The target is a DUF1918 domain-containing protein from a Microthrixaceae bacterium: MASESAPSTFKAHQKVVAAVDLPDVPAGTRGKVMMRTGFSWIRYRVRFDNGVEVPWLDDRHLVAVGEYEAPAEEAGEPTGAGA

The starting binder was a nanobody (VHH): QVQLVESGGGLVQAGGSLRLSCAASGSLSSILEMGWYRQAPGKQRELVAAISWLGLTRYADSVKGRFTISRDNAKNTVYLQMNSLKPGDTAVYYCNLVDDDYYKFYYYWGQGTQVTVSS

The predicted pose of the binder on its target:
């Protein structure tokens, strides 16, 4: 998916994925749009499957389910810092 | 419950710079966004720049590259650095703050500060 195309928009109740790490929500965590607001700059509240709700996200924080592309490190590479 | 105190407006020659400040007081944990809008006589109020609680910024196309929004989280203060000012930037600039109250968003506005750019 080209990251430089027109900004994505998401509907209320749409399934989404965190595109980046968010407070208490790792990138790749699935969630659902609970609320959207705004006209020229749309912001979202998302409830993620790990139980965390994050307000005021925009299209740079989210991707549609099935469009998430994990960074190469998520291909199973363990980190020494994670100990 | 949120109060906004604006400063930094004034008269400046074209090509000059100004820095606007807006300090918020009240419930700090509920601030989702702060930003600046402007309104010139006979025109609609328009977004100039905004910064979210996560640090994402948005600028109007007309100010991109000339204006920079920033936030000092320790002071709950947002700044607008305005460089290369043009007469078309003349307007009243309003600070805006978005507060989150359990799925209900409240919008607060400053009193406005005049920016006048002479040619």
């Amino acid at each position: 998916m080209a990251s430089e195309s027109a900004p994505s928009t998401f509907k209320a109740h749409q399934k989404v994925v965190a595109a980046v790490d968010l407070p208490d929500v790792p990138a790749g965590t699935r969630g659902k749009v609970m609320m959207r607001t705004g006209f020229s700059w749309i912001r979202y509240r998302v409830r993620f499957d790990n139980g965390v709700e994050v307000p005021w996200l925009d299209d740079r924080h989210l991707v549609a389910v099935g469009e998430y592309e994990a960074p190469a490190e998520e291909a199973g590479e363990p980190t020494g810092a994670g100990a | 419950q949120v109060q906004l105190v604006e400063s930094g407006g004034g008269l400046v020659q074209a090509g000059g710079s100004l820095r606007l400040s807006c300090a918020a007081s009240g419930s700090l944990s509920s601030i989702l966004e702060m930003g600046w809008y402007r309104q010139a006589p006979g025109k609609q109020r328009e977004l100039v720049a905004a910064i979210s609680w996560l640090g994402l910024t948005r600028y109007a196309d007309s100010v991109k590259g000339r204006f920079t929004i920033s936030r000092d989280n320790a002071k709950n203060t947002v700044y607008l650095q305005m460089n290369s000012l043009k007469p078309g930037d003349t307007a009243v600039y309003y600070c805006n703050l978005v507060d989150d109250d359990y799925y209900k968003f409240y919008y607060y506005w400053g009193q406005g500060t005049q920016v006048t750019v002479s040619s």

The site lay mostly on the target's strands and neighbouring loops. In the starting model, target Trp41 and Trp56 offered broad aromatic surfaces, while target Arg43 and Arg45 formed salt bridges with binder Glu33 and Asp100, respectively. The nanobody's CDR2 loop reached target Pro23, Pro55, Arg60 and His61, and its CDR3 covered target Met34, Met35 and Thr37. Residues are numbered sequentially along each chain, without an antibody numbering scheme.

All structures and outcomes were computed rather than measured, with each effect judged by comparing predicted interfaces. Each variant was built on the best design so far, called the reference, and compared with it.

Swapping serine 30 to lysine in CDR1 was predicted to be neutral. The serine had no consistent contact with the target, and the lysine only grazed target Pro55, as might be expected at the rim of an interface. Binder Leu54 also lost its contact with target His61. The starting design remained the reference.

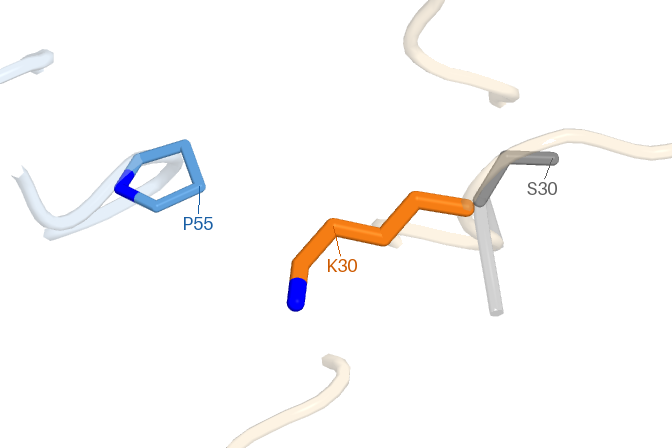
Serine 30 to lysine is shown near target Pro55, with the old side chain in gray, the new one in orange and the target in blue. In every panel, a dashed line is a polar contact in that particular model; the text counts only contacts that most of the models share.

A double swap, glutamate 33 to tyrosine in CDR1 and aspartate 100 to methionine in CDR3, was predicted to be severely damaging. Besides pairing with target Arg43, Glu33 had rested against both target tryptophans and hydrogen-bonded to Trp56. The variant could not be placed reliably on the target, plausibly because both salt-bridging carboxylates were gone.

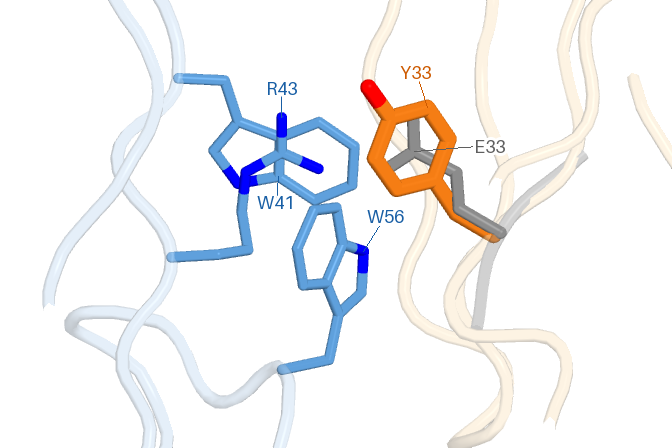
Glutamate 33 to tyrosine is overlaid on the reference pose beside target Trp41, Arg43 and Trp56.

With glutamate 33 to alanine and threonine 57 to isoleucine, predicted binding was weaker. No dependable arrangement of the complex emerged. Alanine cannot pair with target Arg43, whereas binder Thr57 had bonded to target Arg60 through its backbone, which isoleucine retains. That casts suspicion on position 33, although the swaps were not separated.

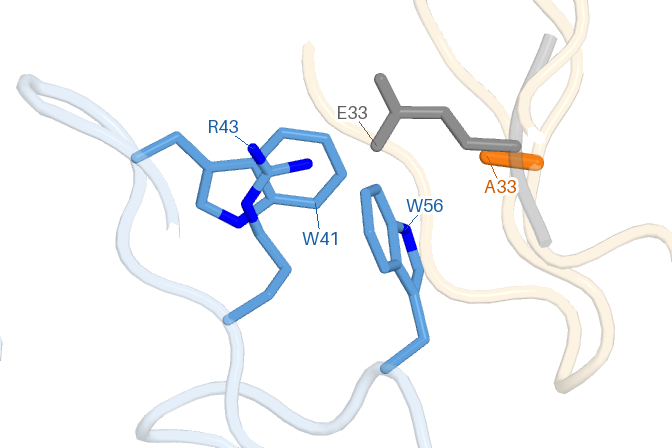
Glutamate 33 to alanine is shown with target Trp41, Arg43 and Trp56.

Glutamate 33 to tyrosine alone was predicted to be deleterious. The binding geometry was again uncertain, but an aromatic ring apparently could not replace an acid beside target Arg43, even with tryptophans nearby. The loss was smaller than when Asp100 had also been replaced, suggesting that this second binder acid made its own contribution.

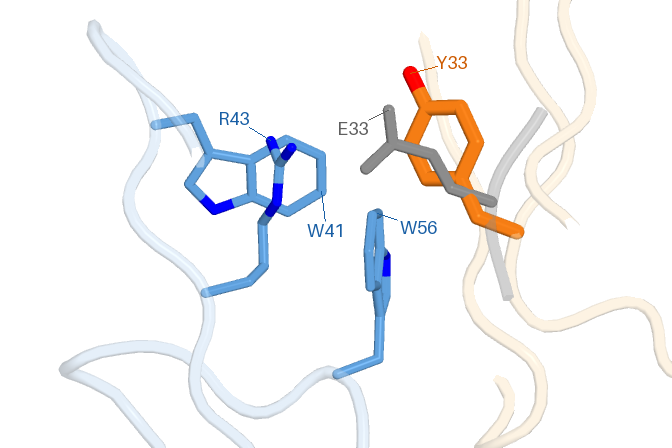
Glutamate 33 to tyrosine appears among target Trp41, Arg43 and Trp56.

In CDR2, leucine 56 to methionine was predicted to be tolerated. Both side chains lay against target Arg60 and His61, consistent with their similar size and nonpolar character. The swap offered no clear gain and was not kept.

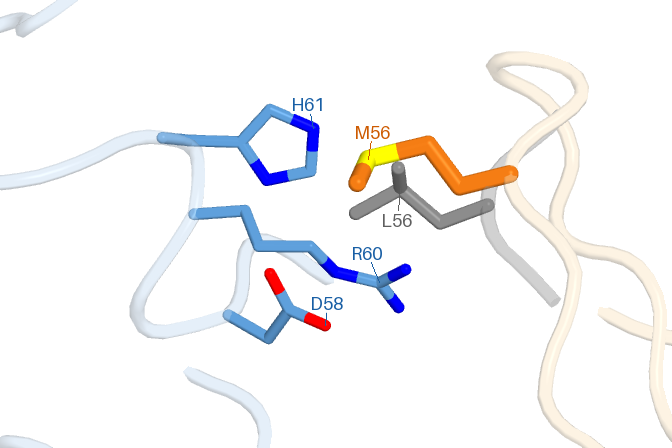
Leucine 56 to methionine is shown beside target Asp58, Arg60 and His61.

Swapping phenylalanine 105 to tyrosine in CDR3 was predicted to be advantageous, and this variant became the reference. The ring kept the same target partners, Met35, Thr37 and Trp56, while binder framework residue Leu47 gained a contact with target Trp41. Tyrosine preserves aromatic packing and adds a polar tip, but no new hydrogen bond appeared, so the local contacts did not explain the gain.

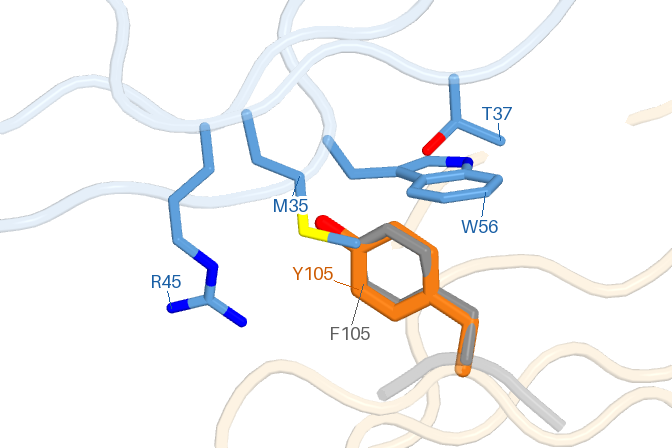
Phenylalanine 105 to tyrosine is shown with target Met35, Thr37, Arg45 and Trp56.

Combining leucine 56 to threonine with tyrosine 105 to tryptophan left predicted binding about the same. Thr56 gave up the contact with target Arg60 but stayed against target His61 and hydrogen-bonded to it. Trp105 touched the same residues as the tyrosine had. Either both swaps were harmless or their effects cancelled, and the reference kept Leu56 and Tyr105.

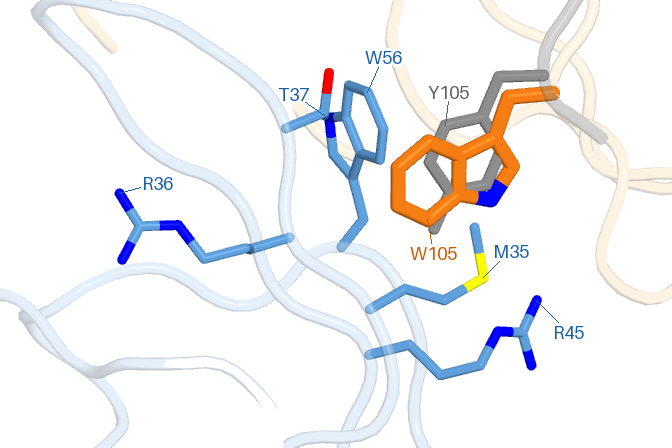
Tyrosine 105 to tryptophan appears with target Met35, Arg36, Thr37, Arg45 and Trp56.

The swap of leucine 54 to valine in CDR2 made the modelled interaction weaker. Both residues touched target Pro23, so no lost partner accounted for the result. The shorter, beta-branched valine may have filled the space less well.

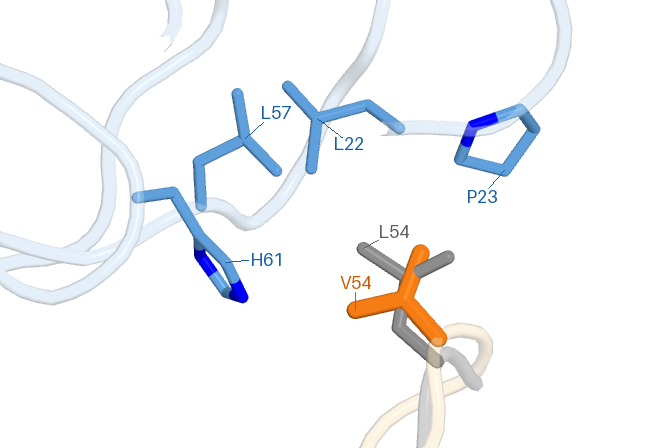
Leucine 54 to valine is shown near target Leu22, Pro23, Leu57 and His61.

Glutamate 33 to valine together with tyrosine 103 to lysine was predicted to be highly deleterious. In CDR3, Tyr103 had lain against target Met34, Met35, Arg45 and Glu53, hydrogen-bonding to the last. The variant had no trustworthy placement. Lysine lacks the broad ring and valine lacks the charge that suited target Arg43, so either swap could have contributed.

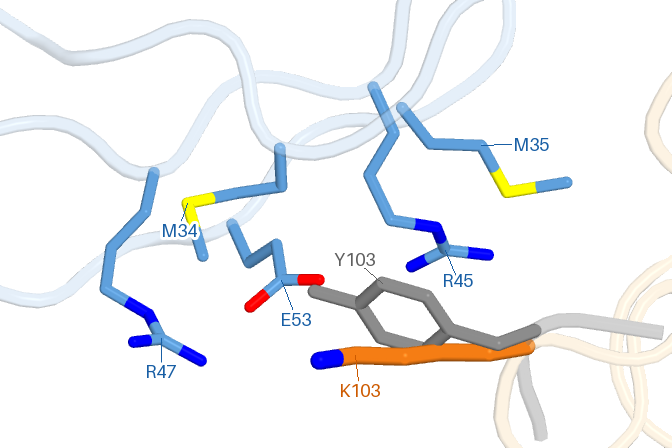
Tyrosine 103 to lysine is shown with target Met34, Met35, Arg45, Arg47 and Glu53.

When glutamate 33 to tyrosine was paired with tyrosine 103 to serine, predicted binding was much weaker. The complex was again poorly defined. Serine keeps a hydroxyl but lacks the reach and surface of tyrosine. Tyr33 alone had cost less, albeit against an earlier reference, which hints that the binder's ring at 103 mattered too.

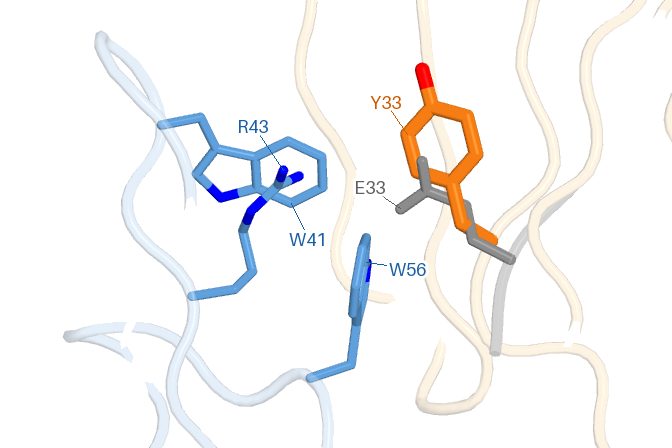
Glutamate 33 to tyrosine is drawn beside target Trp41, Arg43 and Trp56.

Two CDR2 swaps, serine 52 to threonine and arginine 58 to histidine, were together predicted to be beneficial, and both entered the reference. Ser52 had only brushed target Trp56, whereas Thr52 sat against both target Trp41 and Trp56. His58 kept the contact that arginine had made with target Trp41. Threonine's extra methyl group may have filled a gap by the rings, but the gain belongs to the pair.

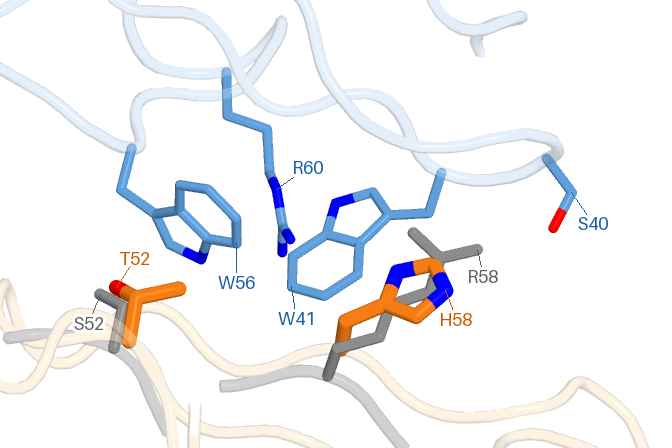
Serine 52 to threonine and arginine 58 to histidine are shown with target Ser40, Trp41, Trp56 and Arg60.

Alanine 50 to glycine in CDR2, with tyrosine 107 to threonine in CDR3, was predicted to be damaging. Without its methyl group, position 50 hardly reached target Trp41, and position 107 lost its light touch on target Thr37 and Trp56. Both swaps removed surface near the tryptophans, a likely source of the loss.

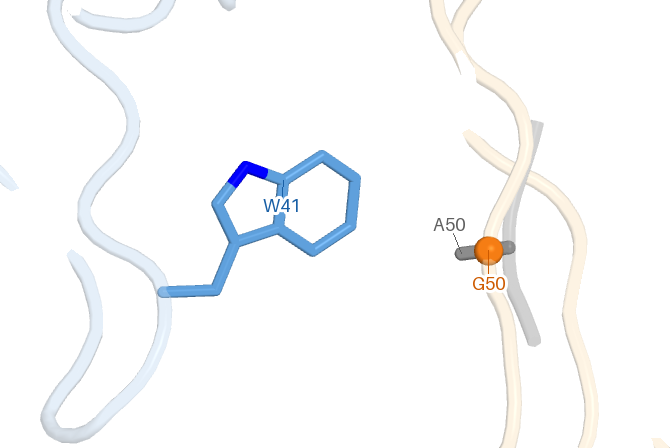
Alanine 50 to glycine is shown next to target Trp41.

With leucine 54 to glutamate, the modelled interaction got far weaker. Leucine had rested on target Pro23, and the variant found no reliable binding position. A carboxylate is costly to strip of water against a nonpolar surface. Taken with the valine result, this suggests that the position needed both leucine's shape and its hydrophobicity.

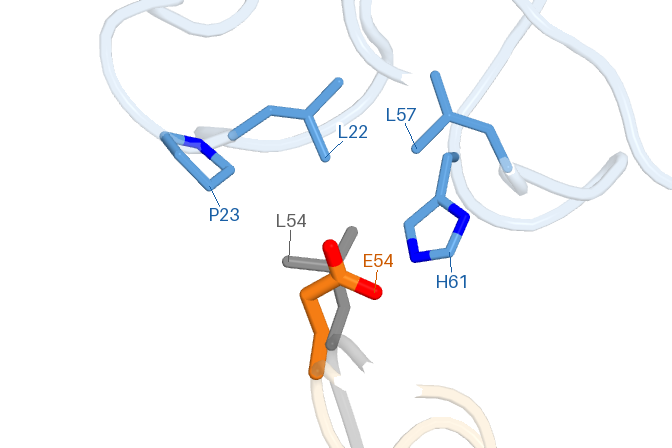
Leucine 54 to glutamate is overlaid on the reference pose near target Leu22, Pro23, Leu57 and His61.

A variant carrying threonine 52 to methionine and histidine 58 to valine was predicted to be strongly deleterious. Both old residues had touched target Trp41, and Thr52 had also met target Trp56, but the new contacts could not be established. Methionine may have been too long for a space that accepted serine and threonine, or valine may have lacked the flat face that arginine and histidine can offer a tryptophan.

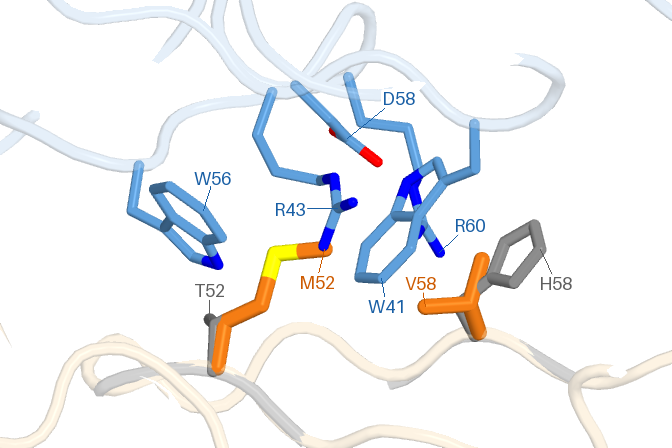
Threonine 52 to methionine and histidine 58 to valine are overlaid on the reference pose with target Trp41, Arg43, Trp56, Asp58 and Arg60.

Swapping leucine 32 to phenylalanine in CDR1 and aspartate 100 to glutamine made predicted binding much weaker. Leu32 had fitted against target Pro55 and Trp56, while the bulkier phenylalanine only skimmed Trp56. Gln100 held target Arg45 by a hydrogen bond in place of the salt bridge. Binder Trp53 gained contact with target Trp56, but binder Glu33 lost its packing with target Trp41 and its hydrogen bond to target Trp56, and binder Tyr103 no longer packed against target Glu53. The two swaps seemed to have unsettled the wider interface.

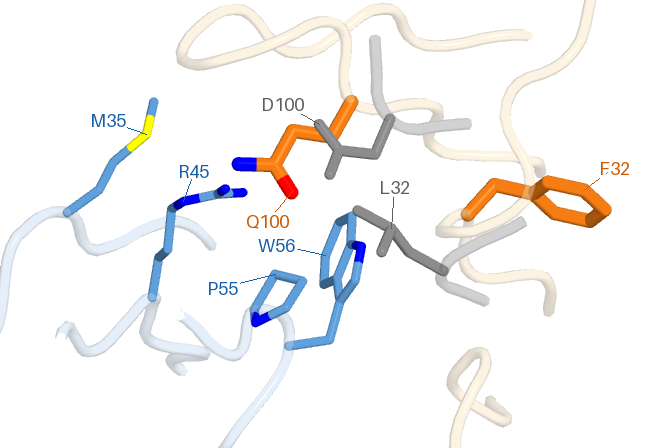
Leucine 32 to phenylalanine and aspartate 100 to glutamine are shown with target Met35, Arg45, Pro55 and Trp56.

Alanine 50 to valine was predicted to be damaging. Valine still touched target Trp41, but binder Glu33 lost its own contact with that ring, possibly through crowding. Alanine thus looked well sized here, although glycine had been tried only alongside another swap.

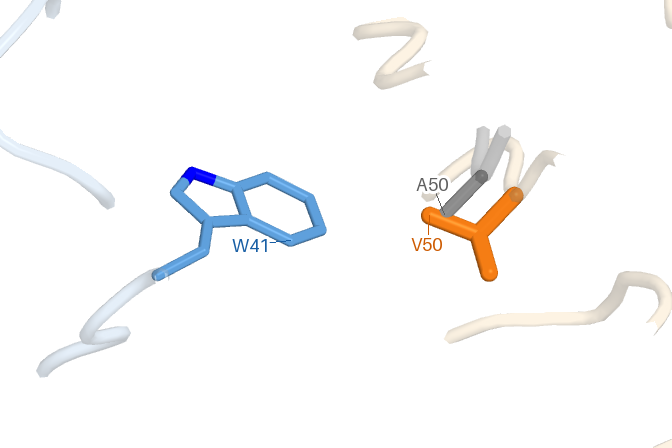
Alanine 50 to valine is shown beside target Trp41.

After the swap of leucine 56 to arginine, predicted binding was far weaker. In this reference, Leu56 lay against target Asp58, Arg60 and His61, whereas the variant could not be positioned with confidence. Since uncharged methionine and threonine had been accepted in earlier variants, a long cation near target Arg60 was a plausible cause, despite the nearby aspartate.

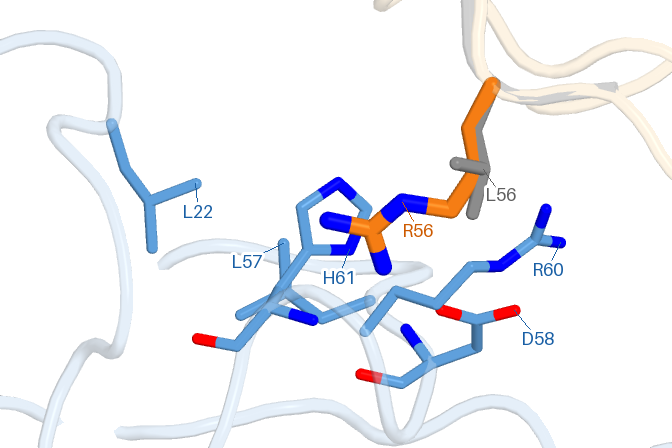
Leucine 56 to arginine is overlaid on the reference pose among target Leu22, Leu57, Asp58, Arg60 and His61.

The best design overall carried serine 52 to threonine, arginine 58 to histidine and phenylalanine 105 to tyrosine. Its predicted binding was much stronger than that of the starting nanobody, and its interface was modelled with moderate confidence.

Its sequence was: QVQLVESGGGLVQAGGSLRLSCAASGSLSSILEMGWYRQAPGKQRELVAAITWLGLTHYADSVKGRFTISRDNAKNTVYLQMNSLKPGDTAVYYCNLVDDDYYKYYYYWGQGTQVTVSS

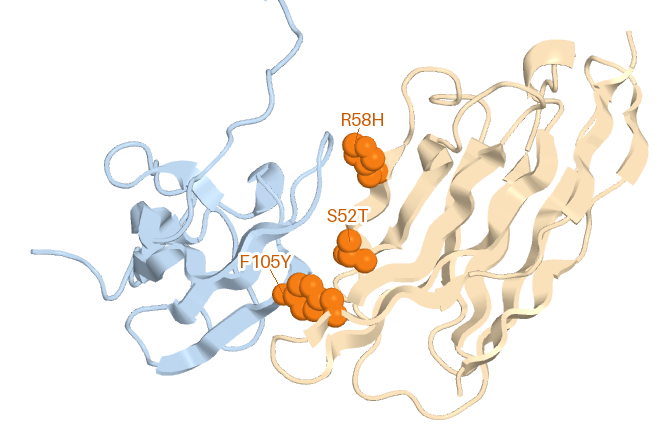
The whole final complex is shown with the target in pale blue, the binder in pale orange and the side chains that differ from the start as orange spheres.

For this target, the predictions favor a binder that meets target Arg43 and Arg45 with acids and fits closely around target Trp41 and Trp56. Every variant lacking binder Glu33 fared worse, while the support for binder Asp100, Leu32 and Tyr103 came only from combined swaps. Around the tryptophans, the favored binder residues are a small alanine at 50, threonine at 52 paired with histidine at 58, and tyrosine at 105, where tryptophan may also serve. Binder position 54 suits a leucine against target Pro23, and position 56 an uncharged side chain. The predictions argue against removing the acids or the ring at 103, adding bulk at 50 and perhaps at 32 or beyond threonine at 52, shortening Leu54, and placing an acid at 54 or an arginine at 56.